# Designing an antibody against an archaeal DUF2087 protein

The target is a DUF2087 domain-containing protein from Archaea. Its site spans helices and adjoining loops, combining acidic side chains, an arginine, a hydrophobic patch and the C-terminal end of the sequence.

Target sequence: MSRLKGLWTILGDIDDPGEREELALVATAIQVHFPDGAVRERSVVEFMAIRFRWPASRTRRRLDALVSLGVLRCTRDLADNWTKVFQVVDRPHVPAAAAVELGA

The binder is an antibody Fv, numbered sequentially along its heavy and light chains.

Starting design: VH: QVQLVQSGAEVKKPGSSVKVSCKASGGTFSSSGISWVRQAPGQGLEYLGWINAYKGTAKYNEKFKGRVTITADKSTSTAYMELSSLRSEDTAVYYCARRGGRRGGGGAMAYWGQGTMVTVSS VL: DVVMTQSPLSLPVTLGQPASISCRSSQSLELLLLPPMLYWFQQRPGQSPRRLIYKTSNRASGVPDRFSGSGSGTDFTLKISRVEAEDVGVYYCMQDWFSNRTFGQGTKLEIK

Predicted structure:
Amino acid sequence: MSRLKGLWTILGDIDDPGEREELALVATAIQVHFPDGAVRERSVVEFMAIRFRWPASRTRRRLDALVSLGVLRCTRDLADNWTKVFQVVDRPHVPAAAAVELGA
Amino acid sequence: QVQLVQSGAEVKKPGSSVKVSCKASGGTFSSSGISWVRQAPGQGLEYLGWINAYKGTAKYNEKFKGRVTITADKSTSTAYMELSSLRSEDTAVYYCARRGGRRGGGGAMAYWGQGTMVTVSS
Amino acid sequence: DVVMTQSPLSLPVTLGQPASISCRSSQSLELLLLPPMLYWFQQRPGQSPRRLIYKTSNRASGVPDRFSGSGSGTDFTLKISRVEAEDVGVYYCMQDWFSNRTFGQGTKLEIK
Repeated sequence: MSRLKGLWTILGDIDDPGEREELALVATAIQVHFPDGAVRERSVVEFMAIRFRWPASRTRRRLDALVSLGVLRCTRDLADNWTKVFQVVDRPHVPAAAAVELGA
Repeated sequence: QVQLVQSGAEVKKPGSSVKVSCKASGGTFSSSGISWVRQAPGQGLEYLGWINAYKGTAKYNEKFKGRVTITADKSTSTAYMELSSLRSEDTAVYYCARRGGRRGGGGAMAYWGQGTMVTVSS
Repeated sequence: DVVMTQSPLSLPVTLGQPASISCRSSQSLELLLLPPMLYWFQQRPGQSPRRLIYKTSNRASGVPDRFSGSGSGTDFTLKISRVEAEDVGVYYCMQDWFSNRTFGQGTKLEIK
């Protein structure tokens, strides 16, 4: 409940409907289709390319935006050539740096 | 308290342009979304477009693409909407509206300007 | 574009009685992680529009609790539990899920 409510609050406050839709699609894809832990960047890129025909750069930009908004956590796997790994945050809240953009 | 004050009424000839201003006071202008909506006499509301005043990025209703330009000036807390190649059917009251602050629940068009009547007549 | 269709377009109501306005979208306004992005605005005669309801069911600041919004998918409703004289005006729904925000045609509420 707190993860979904946090995501709902953050994503629902994004003013640009097109950006909001795209961010929600990426967050939903990770939440629903990769639920058991961290997911590699390439896996998300491939999923969005197959399901929605997104270019890789678009998916990467949206992943970075979701990290900035506090929806995702991004780490790097040292054992796998520092590959980016994403995970939905259990209790998302907007970091102070991002709050200015959302109109706090 | 957020207030939006718009420029005064204008009478324009067909083919000309109009630029309506919307000055925001109270609250944070640079992190707000400003939408523009018009209403022809006796008619409903029609969305023109929107600007992210922080980033300066604007998006438009495709119906008006190429004729509408929306800008913002952070230093004066003022948003602008310019409509070019005016026609008689552009006669309307033009409104600006600002999104709600995140602490107030957010969402679009929480605060509205008083409206600017633009009359297009030959 | 998403078409928003309001019903009725004209709504005569007796003071103190309930009123209900329907808004239907041509496409669903829901995603799993977002509330339906459906808004209601009130425009009293001679005034600017005023936001009544945002994100389907949230009352805007200063809006009396006799106003309520509900709905999901494509079907949304604004209810006024007991109509007062100050409620006269035109009511608009608006969708804010897609990039091109669209309004319903408006419902004119009048006192009989």

Every structure and effect on binding here is a computational prediction, not a measurement. Each variant is made from, and compared with, the best design so far, called the parent.

## Heavy Gly101→Leu / light Arg101→His

Heavy Gly101 grazes target Gly103, while light Arg101 forms a salt bridge with target Asp15, hydrogen-bonds to its backbone and rests against target Pro17. Would this variant be preferred over the parent?

No, the parent is predicted to bind far better. The variant cannot be placed reliably on the target. Losing the salt bridge or stiffening CDR-H3 could be responsible.

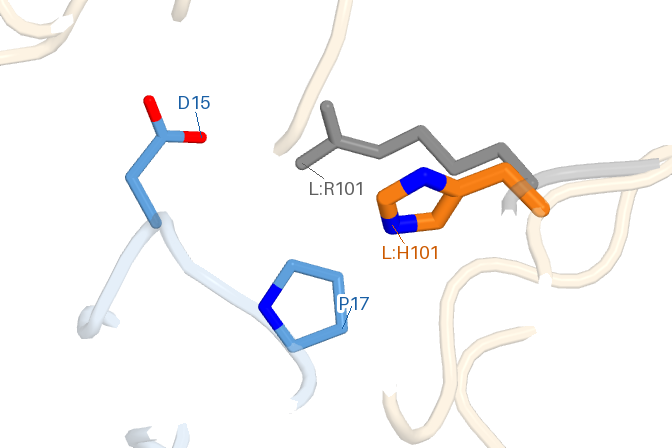
Light Arg101→His is overlaid on the parent's pose near target Asp15 and Pro17, with the old side chain gray, the new one orange and target residues blue. In every panel, a dashed line is a polar contact in that particular model; the text follows the consensus of the predictions, so the two can differ.

## Light Trp97→Tyr / light Arg101→Gln

In CDR-L3, light Trp97 lies against target Glu21, and light Arg101 pairs with target Asp15. Is this a gain, a loss or neutral for binding?

It is a predicted loss, with no dependable binding geometry. Both variants lacking light Arg101 suffer, suggesting that its charge matters, though neither changes it alone.

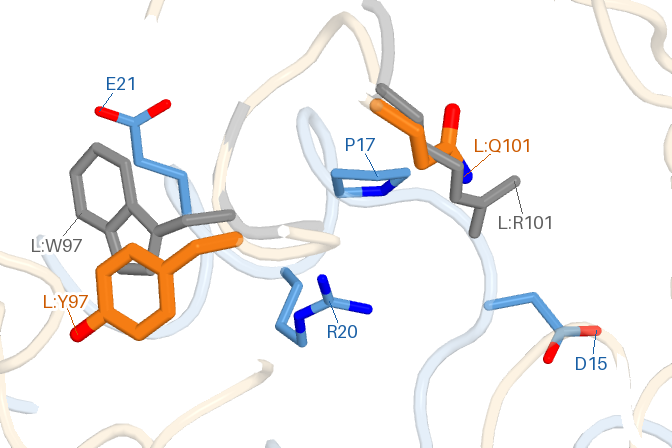
Light Trp97→Tyr / light Arg101→Gln appears with target Asp15, Pro17, Arg20 and Glu21.

## Heavy Arg99→Ser

Heavy Arg99, in CDR-H3, hydrogen-bonds to the backbone of target Asp13 and Leu102 and touches target Asp15. Is the serine variant a stronger binder?

No, it is predicted to be weaker. Its placement is uncertain, but serine is probably too short to link these two stretches of the target, and it offers no positive charge.

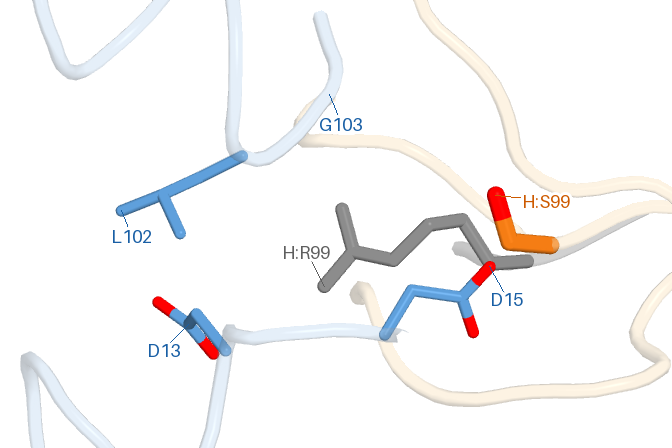
Heavy Arg99→Ser appears with target Asp13, Asp15 and Leu102.

## Light Trp97→Arg

Light Trp97 sets its uncharged ring against target Glu21. Is arginine tolerated without loss of affinity?

Yes, and predicted affinity improves greatly, so this becomes the parent. Light Arg97 forms a salt bridge with target Glu21, the likely source of the gain. In CDR-L1, light Leu32 picks up target Trp8, Ala24 and Leu25, while light Leu33 leaves target Leu7, Leu11 and Ala27.

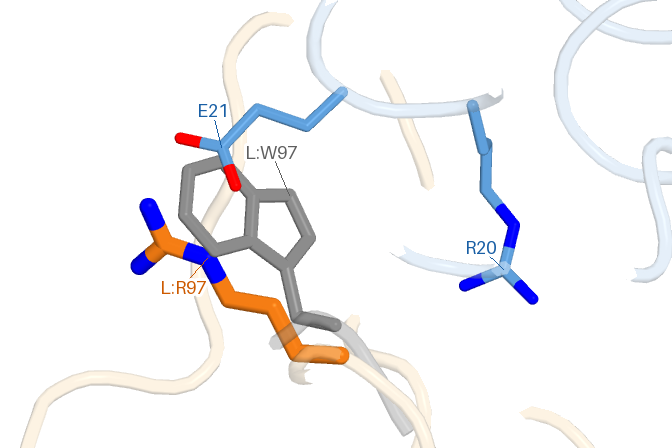
Light Trp97→Arg appears with target Arg20 and Glu21.

## Heavy Ala108→Leu / light Arg97→Ser

Heavy Ala108, in CDR-H3, makes no lasting target contact, while light Arg97 pairs with target Glu21. Is this variant better, worse or the same?

Its computed binding is worse. Heavy Leu108 reaches target Asp15, but light Ser97 only skims target Pro17 and Arg20. The missing salt bridge probably outweighs the added packing. Heavy Trp50 also loses its hydrogen bond to target Asp15.

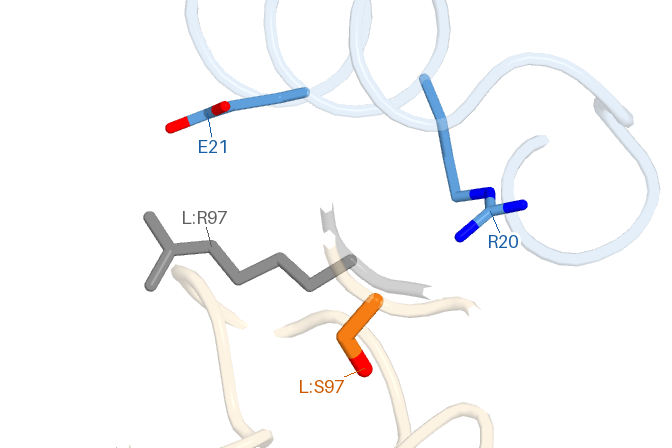
Light Arg97→Ser appears with target Arg20 and Glu21.

## Heavy Ser31→Thr

Heavy Ser31, in CDR-H1, hydrogen-bonds to the backbone of target Val100 and Gly103. Does threonine weaken binding?

No, modelled binding looks unaffected, and the parent stays. Threonine touches both residues without those hydrogen bonds, suggesting that they contribute little.

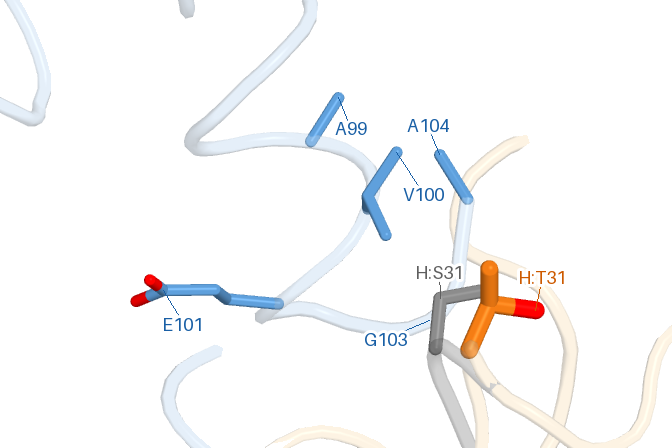
Heavy Ser31→Thr appears with target Val100 and Gly103.

## Heavy Ile34→Phe / light Met37→Phe

Heavy Ile34, in CDR-H1, has no consistent target partner, while light Met37, in CDR-L1, touches target Gly12 and Arg20. Would this variant be preferred?

No, neither design is predicted to bind better, so the parent remains. Heavy Phe34 finds no partner either. Light Phe37 loses target Gly12 but retains target Arg20, which may be enough.

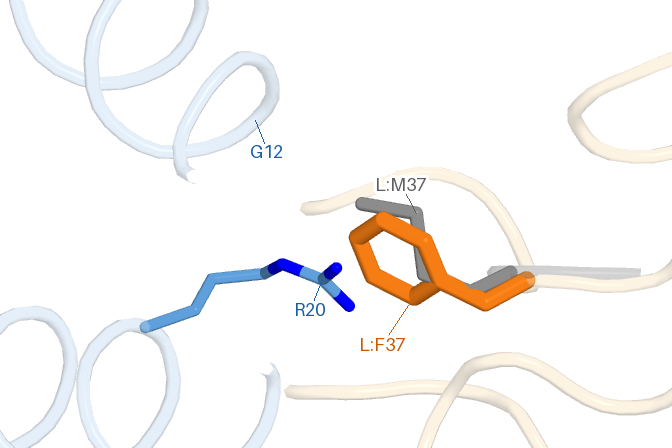
Light Met37→Phe appears with target Gly12 and Arg20.

## Light Leu32→Ala / light Leu34→Phe

Light Leu32 covers target Trp8, Ala24, Leu25 and Thr28, and light Leu34 meets target Trp8, Leu11 and Arg20. Is this a gain, a loss or neutral?

The prediction is neutral, and the parent is kept. Light Ala32 retains only target Trp8, while light Phe34 adds target Gly12 and Ala24. The larger ring may compensate for its smaller neighbor.

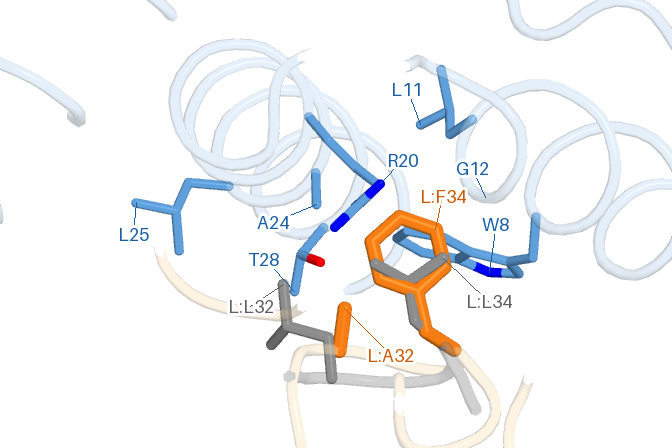
Light Leu32→Ala / light Leu34→Phe appears with target Trp8, Leu11, Gly12, Arg20 and Ala24.

## Light Leu34→Tyr

Light Leu34 nestles against target Trp8, Leu11 and Arg20. Does tyrosine make a stronger binder?

No, the variant is expected to be weaker. Tyrosine loses target Leu11, and heavy Arg99 loses a salt bridge to target Asp15. Since phenylalanine is accepted, albeit alongside another mutation, the hydroxyl may be what suits this greasy patch poorly.

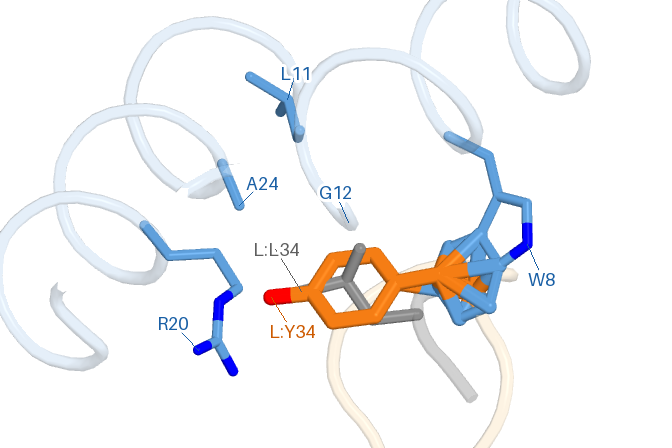
Light Leu34→Tyr appears with target Trp8, Leu11 and Arg20.

## Light Leu32→Arg

Light Leu32 lies across target Trp8, Ala24, Leu25 and Thr28. Is arginine tolerated here?

Yes, predicted affinity is unchanged, and the parent stays. Arginine keeps target Trp8 and Thr28, perhaps using its hydrocarbon stem. The other contacts seem dispensable.

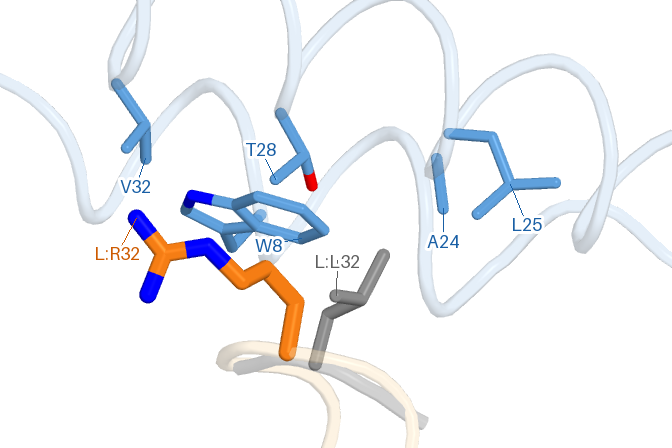
Light Leu32→Arg appears with target Trp8, Ala24, Leu25 and Thr28.

## Heavy Lys55→Arg / light Leu33→Gly

Heavy Lys55, in CDR-H2, forms salt bridges with target Glu19 and Glu101, while light Leu33 touches target Trp8. Do these mutations weaken binding?

No, they strengthen predicted binding, and both pass into the new parent. Heavy Arg55 keeps both bridges, heavy Asn52 gains a hydrogen bond to target Glu101, and light Gly33 hardly reaches target Trp8. Arginine's broader charged group may organize the polar contacts, or glycine may relax CDR-L1, but neither mutation is tested alone.

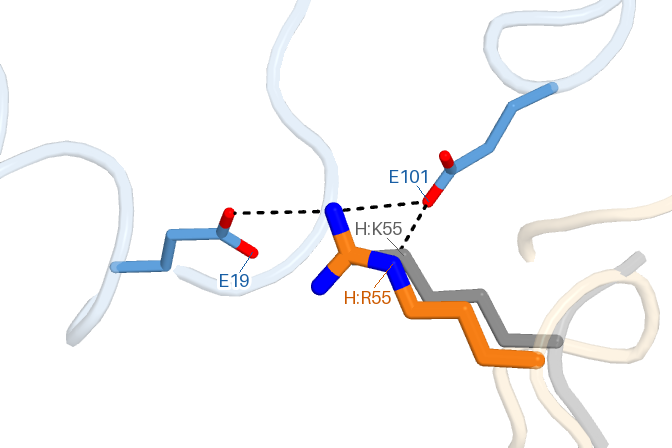
Heavy Lys55→Arg appears with target Glu19 and Glu101.

## Heavy Tyr54→Trp / heavy Arg99→Lys

Heavy Tyr54, in CDR-H2, rests on target Val100 and Glu101. Heavy Arg99 forms a salt bridge with target Asp13 and also engages target Asp15 and Leu102. Does this pair weaken binding?

No, computed binding is about the same, and the parent remains. Heavy Trp54 preserves the packing. Heavy Lys99 loses target Asp13 but keeps the other partners, so a long, positive side chain may suffice.

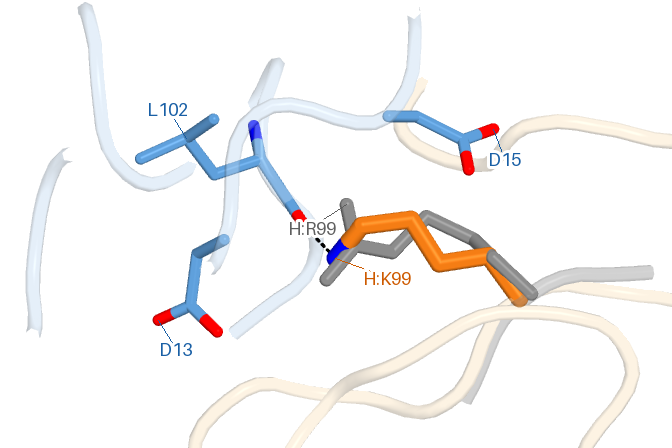
Heavy Arg99→Lys appears with target Asp13, Asp15 and Leu102.

## Light Arg97→Ser

Light Arg97 pairs with target Glu21. Would serine, as the only mutation, be preferred?

No, the parent is predicted to bind better. Serine merely brushes target Pro17 and Arg20. This isolated change supports the inference that the salt bridge matters.

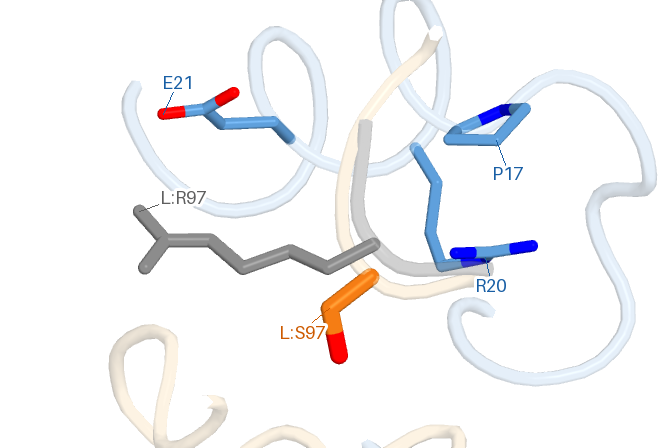
Light Arg97→Ser appears with target Pro17, Arg20 and Glu21.

## Heavy Tyr54→Leu / light Asp96→Val

Heavy Tyr54 contacts target Val100 and Glu101. Light Asp96, in CDR-L3, holds target Arg20 through a salt bridge and a backbone hydrogen bond. Is this a gain, a loss or neutral?

It is a computed loss. Heavy Leu54 loses target Val100, and light Val96 keeps only the backbone bond. The links from heavy Asn52 to target Glu101 and from light Arg97 to target Glu21 also disappear. This wider disruption may explain the result, and either mutation could cause it.

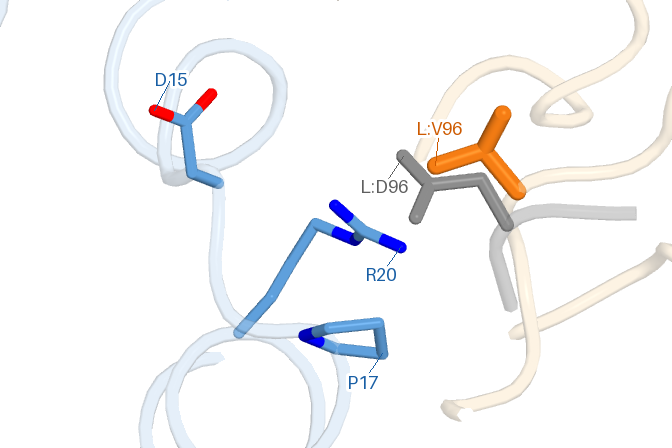
Light Asp96→Val appears with target Asp15, Pro17 and Arg20.

## Heavy Ala108→Leu / light Leu31→Phe

Heavy Ala108 has no stable target contact, while light Leu31, in CDR-L1, touches target Glu21. Is this variant a stronger binder?

Yes, it is predicted to be stronger and becomes the parent. Heavy Leu108 meets target Asp15, and light Phe31 spans target Glu21 and Ala24. Light Leu34 and Arg97 add packing against target Ala24 and Glu21, respectively. The larger side chains probably fill gaps, though their separate contributions are unknown.

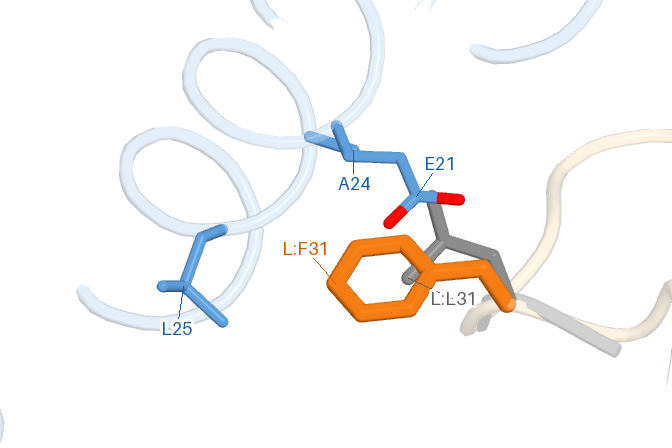
Light Leu31→Phe appears with target Glu21, Ala24 and Leu25.

## Light Asp96→Leu

Light Asp96 engages target Arg20 through both charge and backbone. Is leucine tolerated without loss of affinity?

Yes, modelled affinity is unchanged, and the parent is kept. The backbone bond survives, and light Pro35 gains contact with target Gly12. This salt bridge appears dispensable, so its absence alone is unlikely to explain the valine variant's loss.

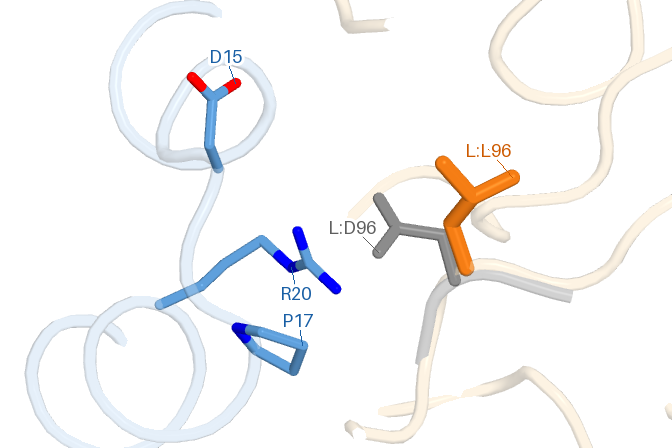
Light Asp96→Leu appears with target Asp15, Pro17 and Arg20.

## Heavy Ser31→Asp

Heavy Ser31 now only grazes target Glu101, Leu102 and Gly103. Is aspartate better, worse or the same?

Predicted binding is about the same, so the parent stays. Aspartate makes no persistent contact, and heavy Arg102 loses its packing against target Leu102. Heavy position 31 seems peripheral.

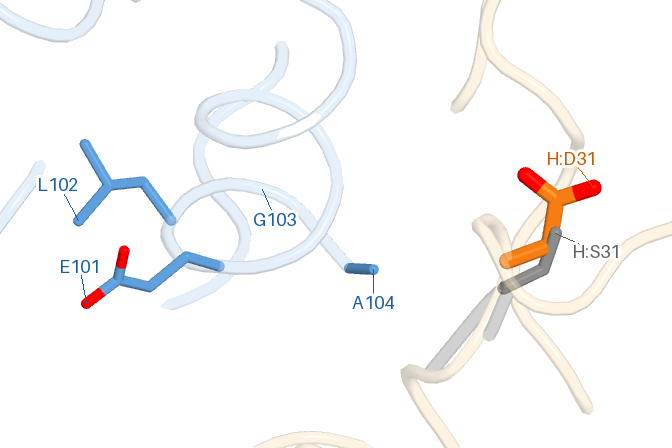
Heavy Ser31→Asp appears with target Glu101, Leu102 and Gly103.

## What this target wants from a binder

The best design carries heavy Lys55→Arg / heavy Ala108→Leu / light Leu31→Phe / light Leu33→Gly / light Trp97→Arg. Its interface is confidently modelled, and it is predicted to bind far better than the starting design.

Final design: VH: QVQLVQSGAEVKKPGSSVKVSCKASGGTFSSSGISWVRQAPGQGLEYLGWINAYRGTAKYNEKFKGRVTITADKSTSTAYMELSSLRSEDTAVYYCARRGGRRGGGGLMAYWGQGTMVTVSS VL: DVVMTQSPLSLPVTLGQPASISCRSSQSLEFLGLPPMLYWFQQRPGQSPRRLIYKTSNRASGVPDRFSGSGSGTDFTLKISRVEAEDVGVYYCMQDRFSNRTFGQGTKLEIK

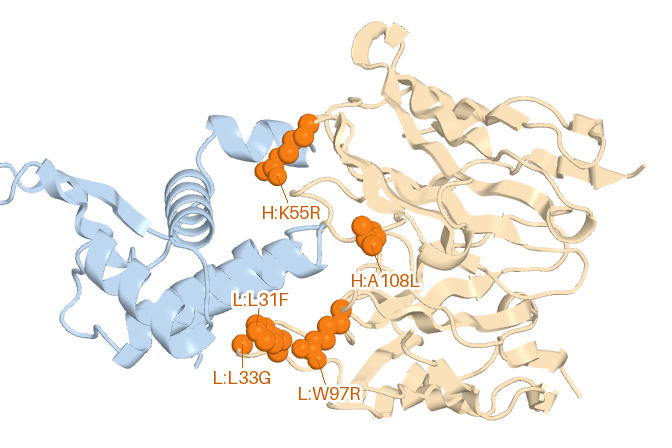
The final complex shows the target in pale blue and the binder in pale orange, with mutated side chains as orange spheres.

The predictions favor long, positive side chains facing the target's acids. The clearest case is light Arg97 opposite target Glu21. Heavy Arg99 and light Arg101 engage the stretch around target Asp15, while heavy Arg55 bridges target Glu19 and Glu101.

Around these charges, they favor close packing: a nonpolar residue at light 34, possibly an aromatic ring at heavy 54, and light Phe31 together with heavy Leu108. Light Gly33 and heavy Arg55 are likewise supported only as a pair. Heavy 31 and light 32, 37 and 96 accept some change without predicted benefit.

The predictions argue against serine at heavy 99 or light 97, tyrosine at light 34 and, less certainly, replacing light Arg101.